# Fitting a nanobody to the strands of PqqD

An exposed set of β-strands poses a mixed chemical problem: a binder has to cover aromatic and aliphatic side chains while accommodating the amides and carboxylates among them. Here that surface belonged to bacterial coenzyme PQQ synthesis protein D (PqqD), and the binder was a nanobody (VHH).

Target sequence: MNLNQTVIFVETVFAQKVDGEMVLLDMESENYFGLDEVGTAIWQAMQEYGTLQEVFNALLEQYAVEEEVLKKDLSDFVDKLVESGLVEVKEN

Starting nanobody: QLQLVESGGGLVQAGGSLRLSCTASGSVIFMGWFRQGPGKEREFVAVIGAIDGTTYYVDSVKGRFTISRDNAKNTLYLQMNSLKSEDTAVYYCAAVGVLEPLALYWGKGTRVTVSS

The predicted pose of the binder on its target:
């Protein structure tokens, strides 16, 4: 993951938020994914902001967390979404 | 355990219409339709979000099929118009439930046969 990248959402993934947690259905694979509260916050920030740098900055303002911890958690989360086919990343 | 019961399948001539129904026994996050034609793998048809009502359709049915939901009856509908022979399949209702475990549940299916 590179903070200059932009996340592209895969169009076959359908999402609903239930009790503060996002549930995703990939209609092509018929797989479903639940995001916990932190994963939901990251998912929603990625939809609101353009680059991962902007996402990182927004999350850093919201949470009492060290920069290196947040950067690792954001990187791990995005990498997992890419590996699961739920998002793609694109250079700016 | 979420239970899904489909109805409304049948034999219809090409160009005709049918409406499928599916009633869920409990609260759902998503409901949708998948279908399996003769000798083919199951494929997605349409989905609706139970909370916000957002819909999505596979390209081959856009403009012909309409998915909708009656929240009071906990019932999913698929209005199928301008039916073609390639729409012949067993149609399965599917849903993701609100209660744990988070799982995709399937009905037994209802058969639709479109004749020329």
């Amino acid at each position: 993951m590179n903070l200059n990248q932009t996340v592209i959402f895969v169009e076959t993934v359908f999402a609903q938020k239930v009790d503060g947690e996002m549930v995703l259905l990939d209609m092509e694979s018929e797989n479903y994914f639940g995001l916990d509260e932190v994963g939901t916050a990251i998912w929603q920030a990625m939809q609101e902001y353009g680059t991962l740098q902007e996402v990182f900055n927004a999350l850093l303002e919201q949470y009492a967390v060290e920069e290196e911890v947040l950067k690792k958690d954001l990187s791990d989360f995005v990498d997992k979404l890419v590996e699961s086919g739920l998002v793609e990343v694109k250079e700016n | 355990q979420l239970q899904l019961v489909e109805s409304g399948g049948g034999l219809v001539q090409a160009g005709g219409s049918l409406r499928l129904s599916c009633t869920a026994s409990g609260s759902v996050i998503f409901m949708g339709w998948f279908r399996q034609g003769p000798g083919k793998e199951r494929e997605f048809v349409a989905v609706i979000g139970a909370i916000d009502g957002t819909t999505y359709y596979v390209d081959s049915v856009k403009g012909r099929f309409t998915i909708s939901r009656d929240n009071a009856k906990n019932t999913l509908y698929l209005q199928m118009n301008s039916l073609k022979s390639e729409d012949t399949a067993v149609y399965y209702c599917a849903a993701v439930g609100v209660l744990e475990p988070l799982a995709l549940y399937w009905g037994k299916g209802t058969r639709v046969t479109v004749s020329s």

All structures and binding outcomes were computed, and none was checked by experiment. Numbering is sequential along each chain and follows no antibody scheme. Substitutions always refer to the binder.

In the starting model, binder I29 and F30 lay across a patch formed by target F14, A15, Q16, V18, V23 and L25. Binder F44, V47, T54 and Y56 covered the area around target F14 and M27. Binder L102 and L104 met target Y32, while binder R42 formed a salt bridge with target E30.

## The F14 and Y32 sides of the site

The first design, D52→G + T54→D + L102→I, gave a large predicted loss against the start. Binder D52 had hydrogen-bonded to target Q16, and T54 had rested on target F14. Binder L102 had contacted target V23 and Y32, with a backbone hydrogen bond to the latter. The variant could not be placed reliably, so the damage could not be assigned.

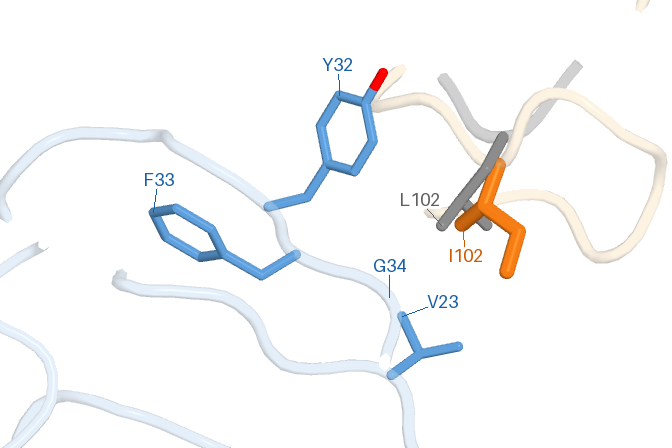
L102→I beside target V23 and Y32, with the old side chain gray, the new one orange and target residues blue. Only one of the repeated predictions is pictured each time, with dashes for its possible hydrogen bonds; the text follows the consensus of the predictions, so the two can differ.

With G49→P + I51→F + A103→S, also made from the start, computed binding went down sharply. Binder I51 had made a backbone hydrogen bond to target Q16, while the other replaced residues only grazed PqqD. No dependable complex emerged. Proline may have restricted a backbone that glycine left free, but it was not tested alone.

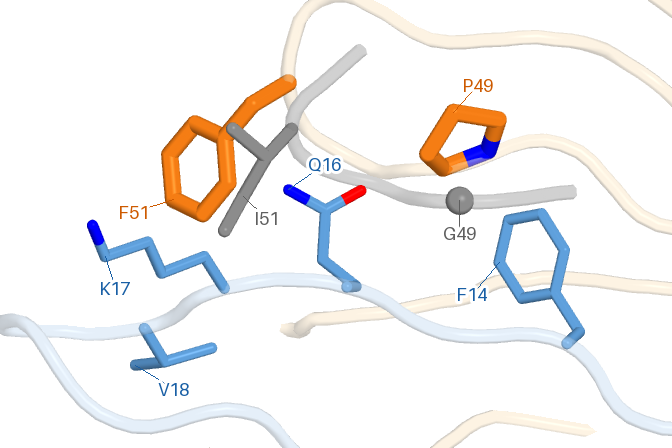
I51→F and G49→P near target F14, Q16 and V18.

Y56→V + V96→L + V98→L + E100→R scored above the start and became the current lead. Binder V56 kept target M27 and added F14. The other positions had lacked steady contacts, but now L96 reached target V23 and Y32, L98 brushed target V18, and R100 formed a salt bridge with target E21. Longer hydrophobic side chains and a complementary charge plausibly outweighed binder F30's lost packing on target A15, Q16 and V23.

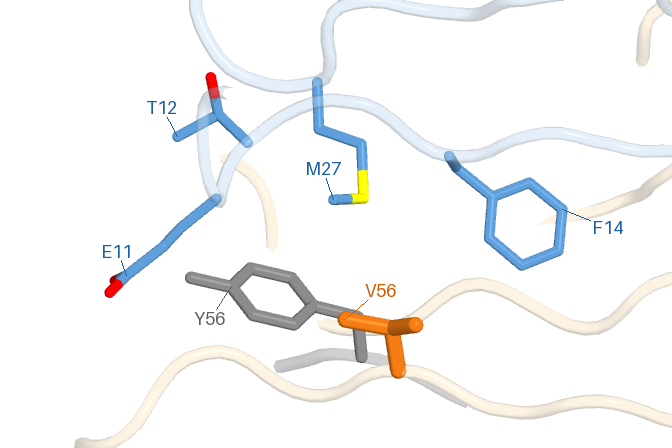
Y56→V among target E11, T12, F14 and M27.

On that background, G49→V + T54→D + L102→I made predicted affinity much lower. These substitutions put a branched side chain and a negative charge near target F14, and reshaped the residue covering target V23 and Y32. The resulting model was too uncertain to show which mattered.

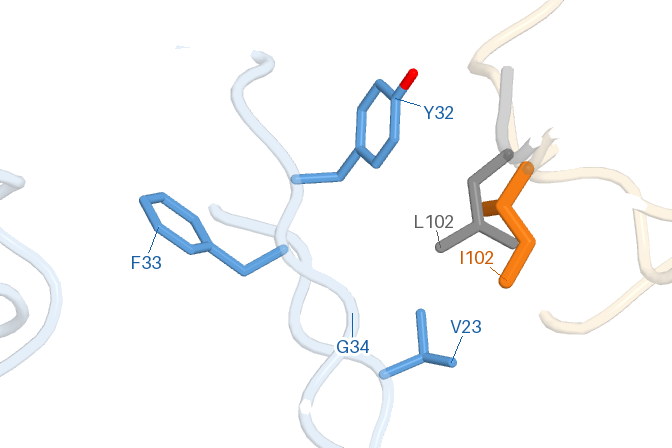
L102→I with target V23, Y32, F33 and G34.

D52→G + L102→I scored far below the current lead, again without a trustworthy binding geometry. Glycine removed a side chain that had hydrogen-bonded to target Q16. Isoleucine, which branches closer to the backbone than leucine, had now appeared in three large losses. That suggested a poor fit against target V23 and Y32, although it always had company.

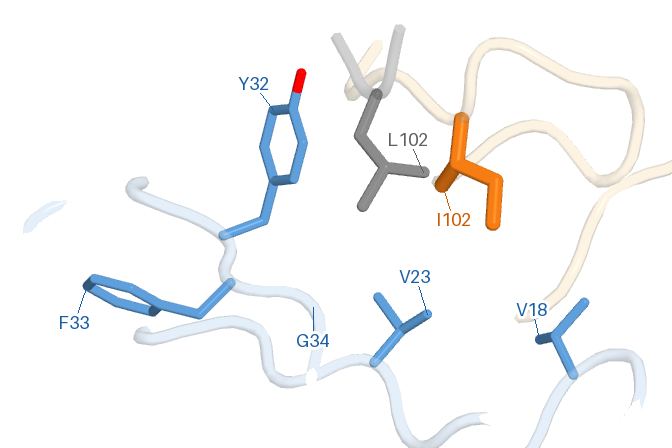
L102→I shown with target V18, V23 and Y32.

## Along the strand from target F14 to V18

F30→L + I48→E + G49→Y brought a large predicted loss. Binder F30 had covered target F14 and L25, and both I48 and G49 had lightly touched target F14. Removing an aromatic ring while adding charge and bulk nearby could have disrupted this patch, but no reliable structure was available to check.

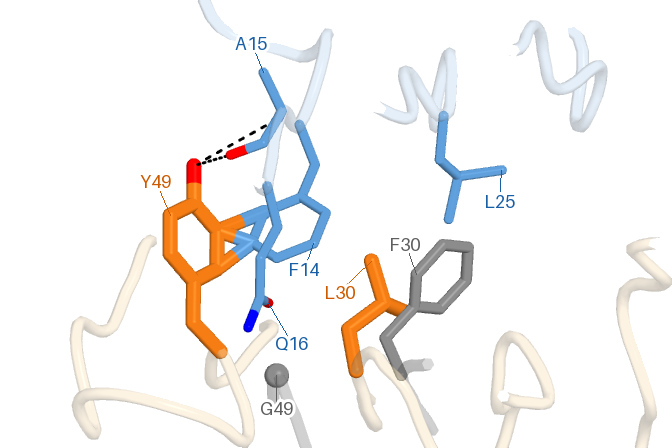
F30→L and G49→Y beside target F14, A15, Q16 and L25.

Computed binding went far down with I29→K + I51→M + R100→K. Binder I29 had lain against target Q16, V18 and V23, I51 against target V18, and R100 had paired with target E21. The new contacts could not be established. A charged lysine facing the target's valines seemed a likely liability, though the other substitutions could have contributed.

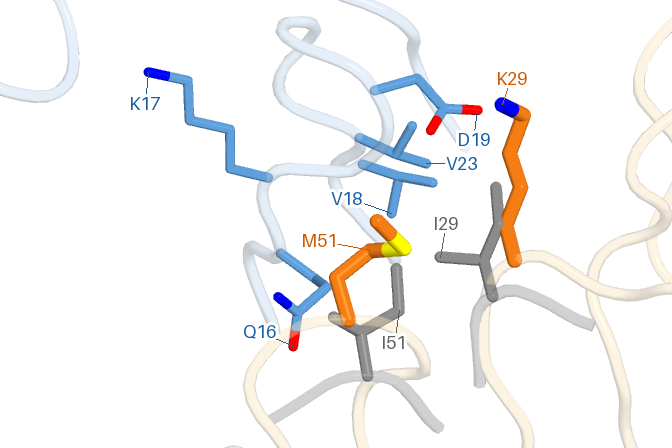
I29→K and I51→M near target Q16, V18 and V23.

For I51→L + D52→S + T54→D + V56→Y, predicted affinity was lower than for the current lead. Binder position 51 traded target V18 for packing and a backbone hydrogen bond with Q16. Binder S52 still bonded to target Q16, and D54 still touched target F14. Binder I29 and F30 gained contacts too, but Y56 lost target F14 and L96 lost target V23. The extra hydrogen bonding apparently did not compensate for those losses and an acid beside an aromatic ring.

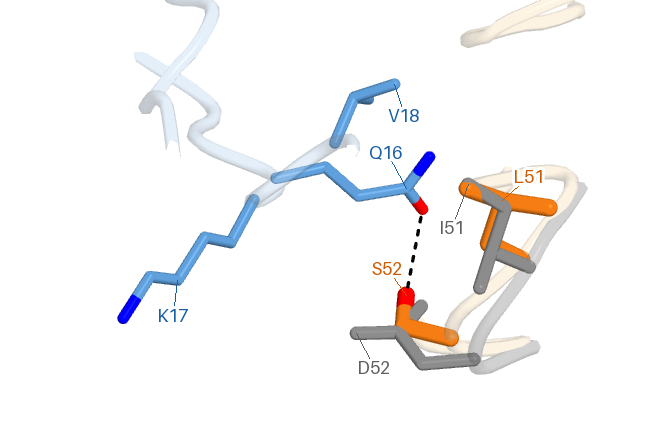
I51→L and D52→S alongside target Q16, K17 and V18.

The modelled interface deteriorated with G49→D + I51→F + D52→S + A103→S. Binder D49 packed against target F14 and Q16 and hydrogen-bonded to the latter, F51 spanned target Q16 and V18, and F30 regained target A15 and Q16. However, binder position 52 lost its hydrogen bond and L96 lost target V23, while S103 stayed peripheral. Partly burying the new carboxylate may have cost more than the added contacts returned.

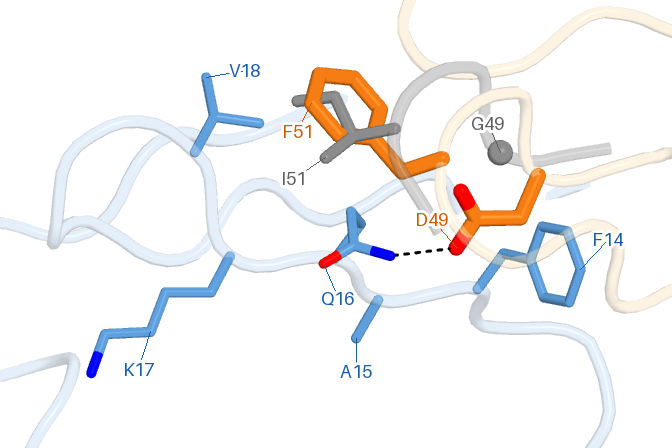
G49→D and I51→F with target F14, Q16 and V18.

G49→N + I51→F + L99→G produced a predicted gain and became the current lead. Where glycine had hardly made contact, binder N49 rested on target F14 and hydrogen-bonded to Q16. Binder F51 again spanned target Q16 and V18, F30 regained target A15 and Q16, and F44 reached target T12. Binder position 99 had no steady contact before or after.

The gain came despite binder D52 losing its bond to target Q16, L96 losing target V23, and R100 losing its salt bridge. Comparison with the preceding design suggested that a neutral amide suited position 49 better than a carboxylate, although those designs also differed at binder positions 52, 99 and 103.

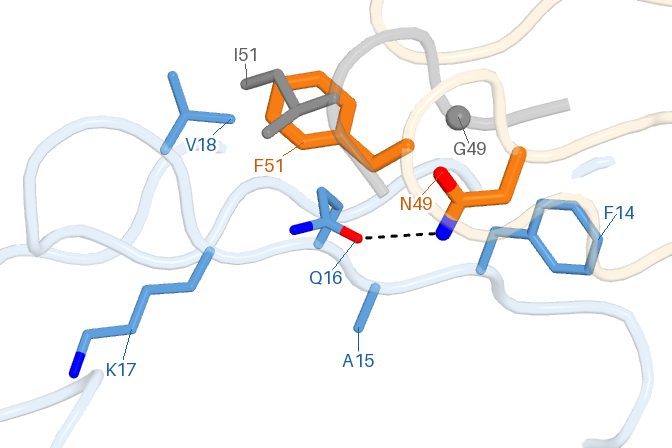
I51→F and G49→N along the target stretch from F14 to V18.

## Around the target's aromatic rings

V47→Y + I48→Y + L104→N scored far below the new lead. Binder V47 had fitted against target F14 and M27, I48 had skimmed target F14, and L104 had covered target E30 and Y32. No credible arrangement was predicted. Crowding by the tyrosines and loss of leucine's hydrophobic surface were both possible causes.

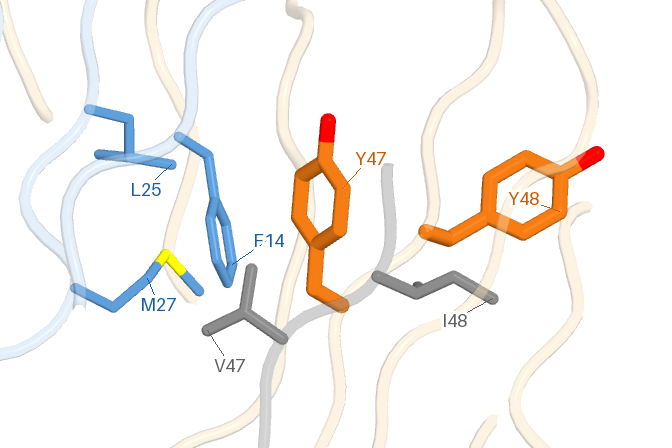
V47→Y and I48→Y near target F14, L25 and M27.

D52→S + A103→S left computed binding about level, so the current lead stayed. Binder D52 no longer had a steady partner, and serine there only brushed target Q16. Either residue at binder position 103 just grazed target Y32, consistent with a tolerant rim.

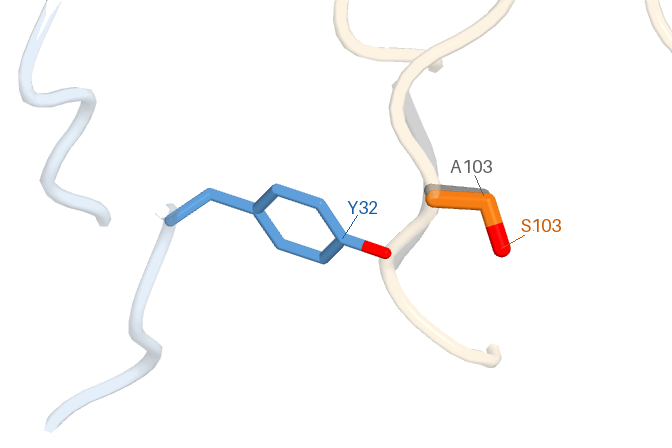
A103→S next to target Y32.

With A50→V + D52→S + A103→S, predicted affinity was essentially unchanged, and nothing was carried forward. The serines behaved as before, and neither alanine nor valine at binder position 50 held a target contact. As the only difference from the preceding design, A50→V appeared neutral.

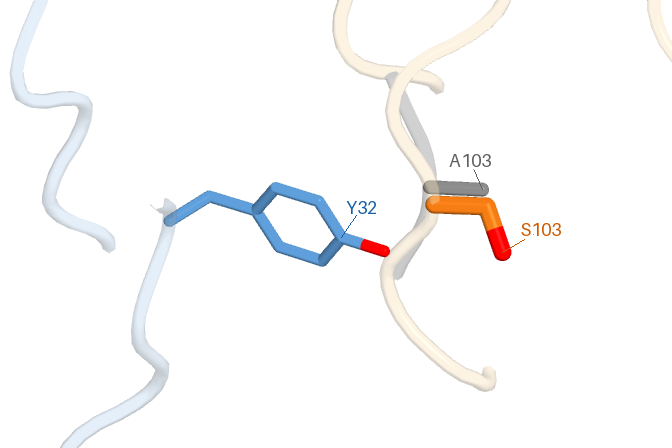
Binder substitution A103→S and target Y32.

The modelled interface deteriorated badly with F30→M + N49→W + L98→I. Binder M30 kept target L25 but gave up F14, A15 and Q16. Binder W49 packed against those same residues, without asparagine's hydrogen bond. Binder I98 made no steady contact and I29 lost target Q16 and V23, although R100 recovered its salt bridge. Tryptophan may have competed for space with the binder residues already covering this strand.

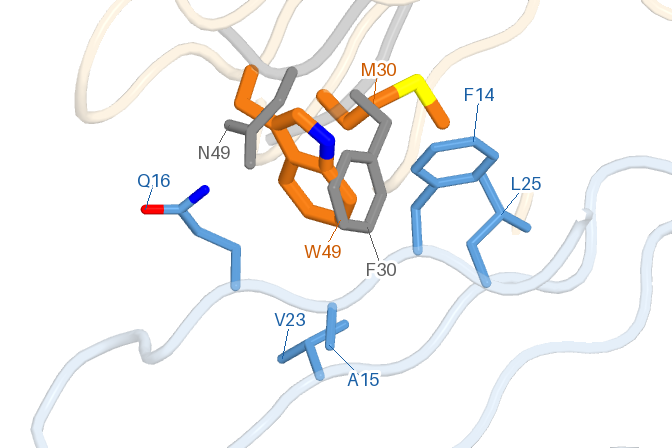
N49→W and F30→M among target F14, A15, Q16, V23 and L25.

## From the E11–T12 loop across to E30

T54→D + V56→Y + R100→K + L104→K led to a large predicted loss. Binder D54 lost target F14, Y56 exchanged target M27 for E11 and T12 while keeping F14, and binder F44 lost target T12. Binder K100 barely reached target E21. Binder K104 retained target Y32 and formed a salt bridge with E30 and a hydrogen bond to its backbone, while binder L102 gained a backbone bond to target Y32. Polar groups must shed water to pair, which may explain why these bonds failed to offset the disturbed packing.

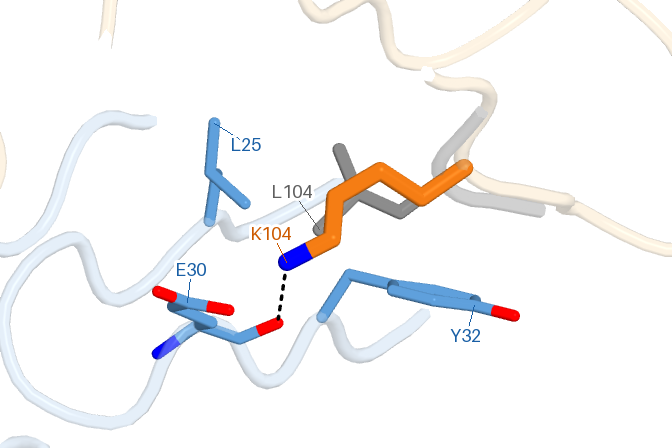
L104→K beside target L25, E30 and Y32.

Predicted affinity was much lower for N49→P + V56→Y + A103→S. Binder P49 still touched target F14 but lacked the hydrogen bond to Q16. Binder Y56 retained target F14 and M27, S103 remained marginal, and F44 lost target T12. Since A103→S had been tolerated, suspicion fell on proline's rigidity and missing amide side chain, tyrosine's bulk, or both.

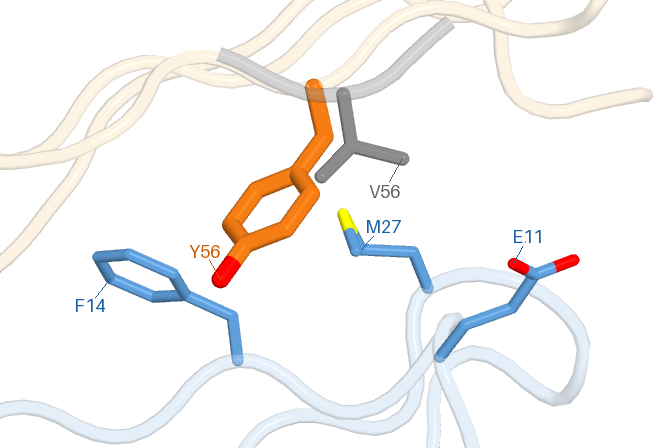
V56→Y with target E11, F14 and M27.

I29→F + F30→M + L102→W sent computed binding steeply down. Binder I29 and F30 had covered much of the strand around target Q16, and L102 had sat on target V23 and Y32. Larger rings on both sides of target V23 may have crowded it, but the prediction was too unsure to reveal new contacts.

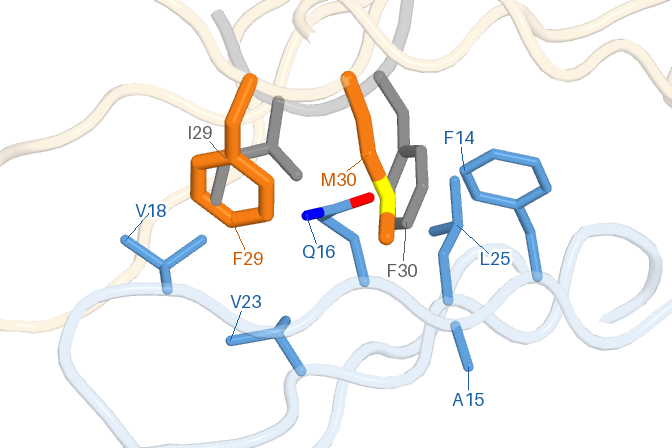
F30→M and I29→F near target F14, Q16, V18, V23 and L25.

With V47→P + V56→M, the modelled interface improved, and this design became the current lead. Binder P47 preserved valine's contacts with target F14 and M27. Binder M56 left target M27, kept F14 and extended to E11 and T12. Elsewhere, binder L98 settled against target V18 and L104 gained target L25. Tyrosine had reached the same loop in a losing design, so reach alone was no explanation. Methionine's flexibility or proline's backbone constraint may have helped, but their effects were not separated.

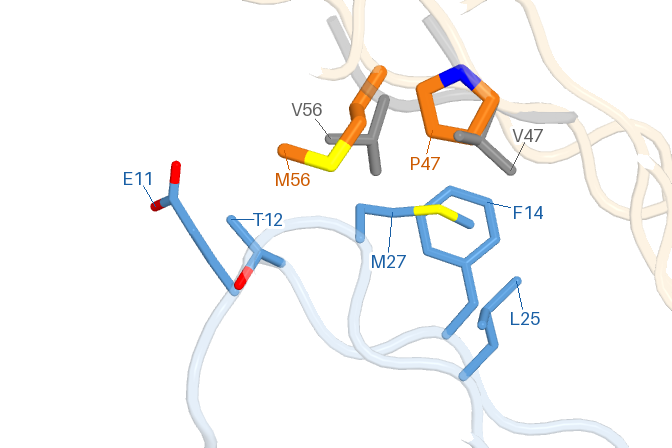
V56→M and V47→P among target E11, T12, F14 and M27.

## The whole interface

That last design was the best overall and scored far above the start. It carried V47→P + G49→N + I51→F + Y56→M + V96→L + V98→L + L99→G + E100→R, and its interface was predicted with confidence.

Final nanobody: QLQLVESGGGLVQAGGSLRLSCTASGSVIFMGWFRQGPGKEREFVAPINAFDGTTMYVDSVKGRFTISRDNAKNTLYLQMNSLKSEDTAVYYCAALGLGRPLALYWGKGTRVTVSS

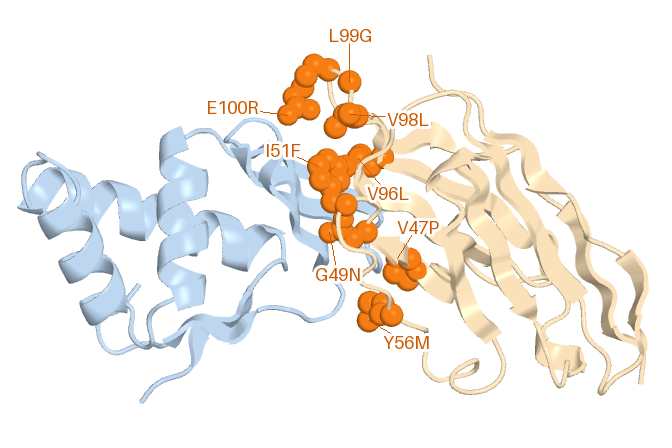
The final complex, with the target pale blue, the binder pale orange and side chains that differ from the start as orange spheres.

The predictions favored broad hydrophobic coverage with a few well-placed polar groups. Along the target's F14–V18 strand, that meant an aliphatic binder I29, aromatic F30 and F51, and a small neutral amide, N49, bonding to target Q16. Around target F14, M27 and the neighboring loop, they favored binder F44, compact valine or proline at 47, uncharged T54, and valine or methionine at 56. Binder leucines at 96, 98, 102 and 104 covered target V18, V23, L25 and Y32. Binder F34, R42 and W106 surrounded target E30, although they were never varied.

The predictions argued against designs that replaced binder I29, F30, L102 or L104, put an acid at 49 or 54, restored tyrosine at 56, placed large rings at 47–49, or used proline or valine at 49. These warnings all came from combined substitutions. Binder positions 50, 52 and 103 tolerated modest changes once N49 and F51 were present. Extra hydrogen bonds and salt bridges did not by themselves raise predicted affinity, so the models favored securing the packing around target F14, V18 and Y32 first.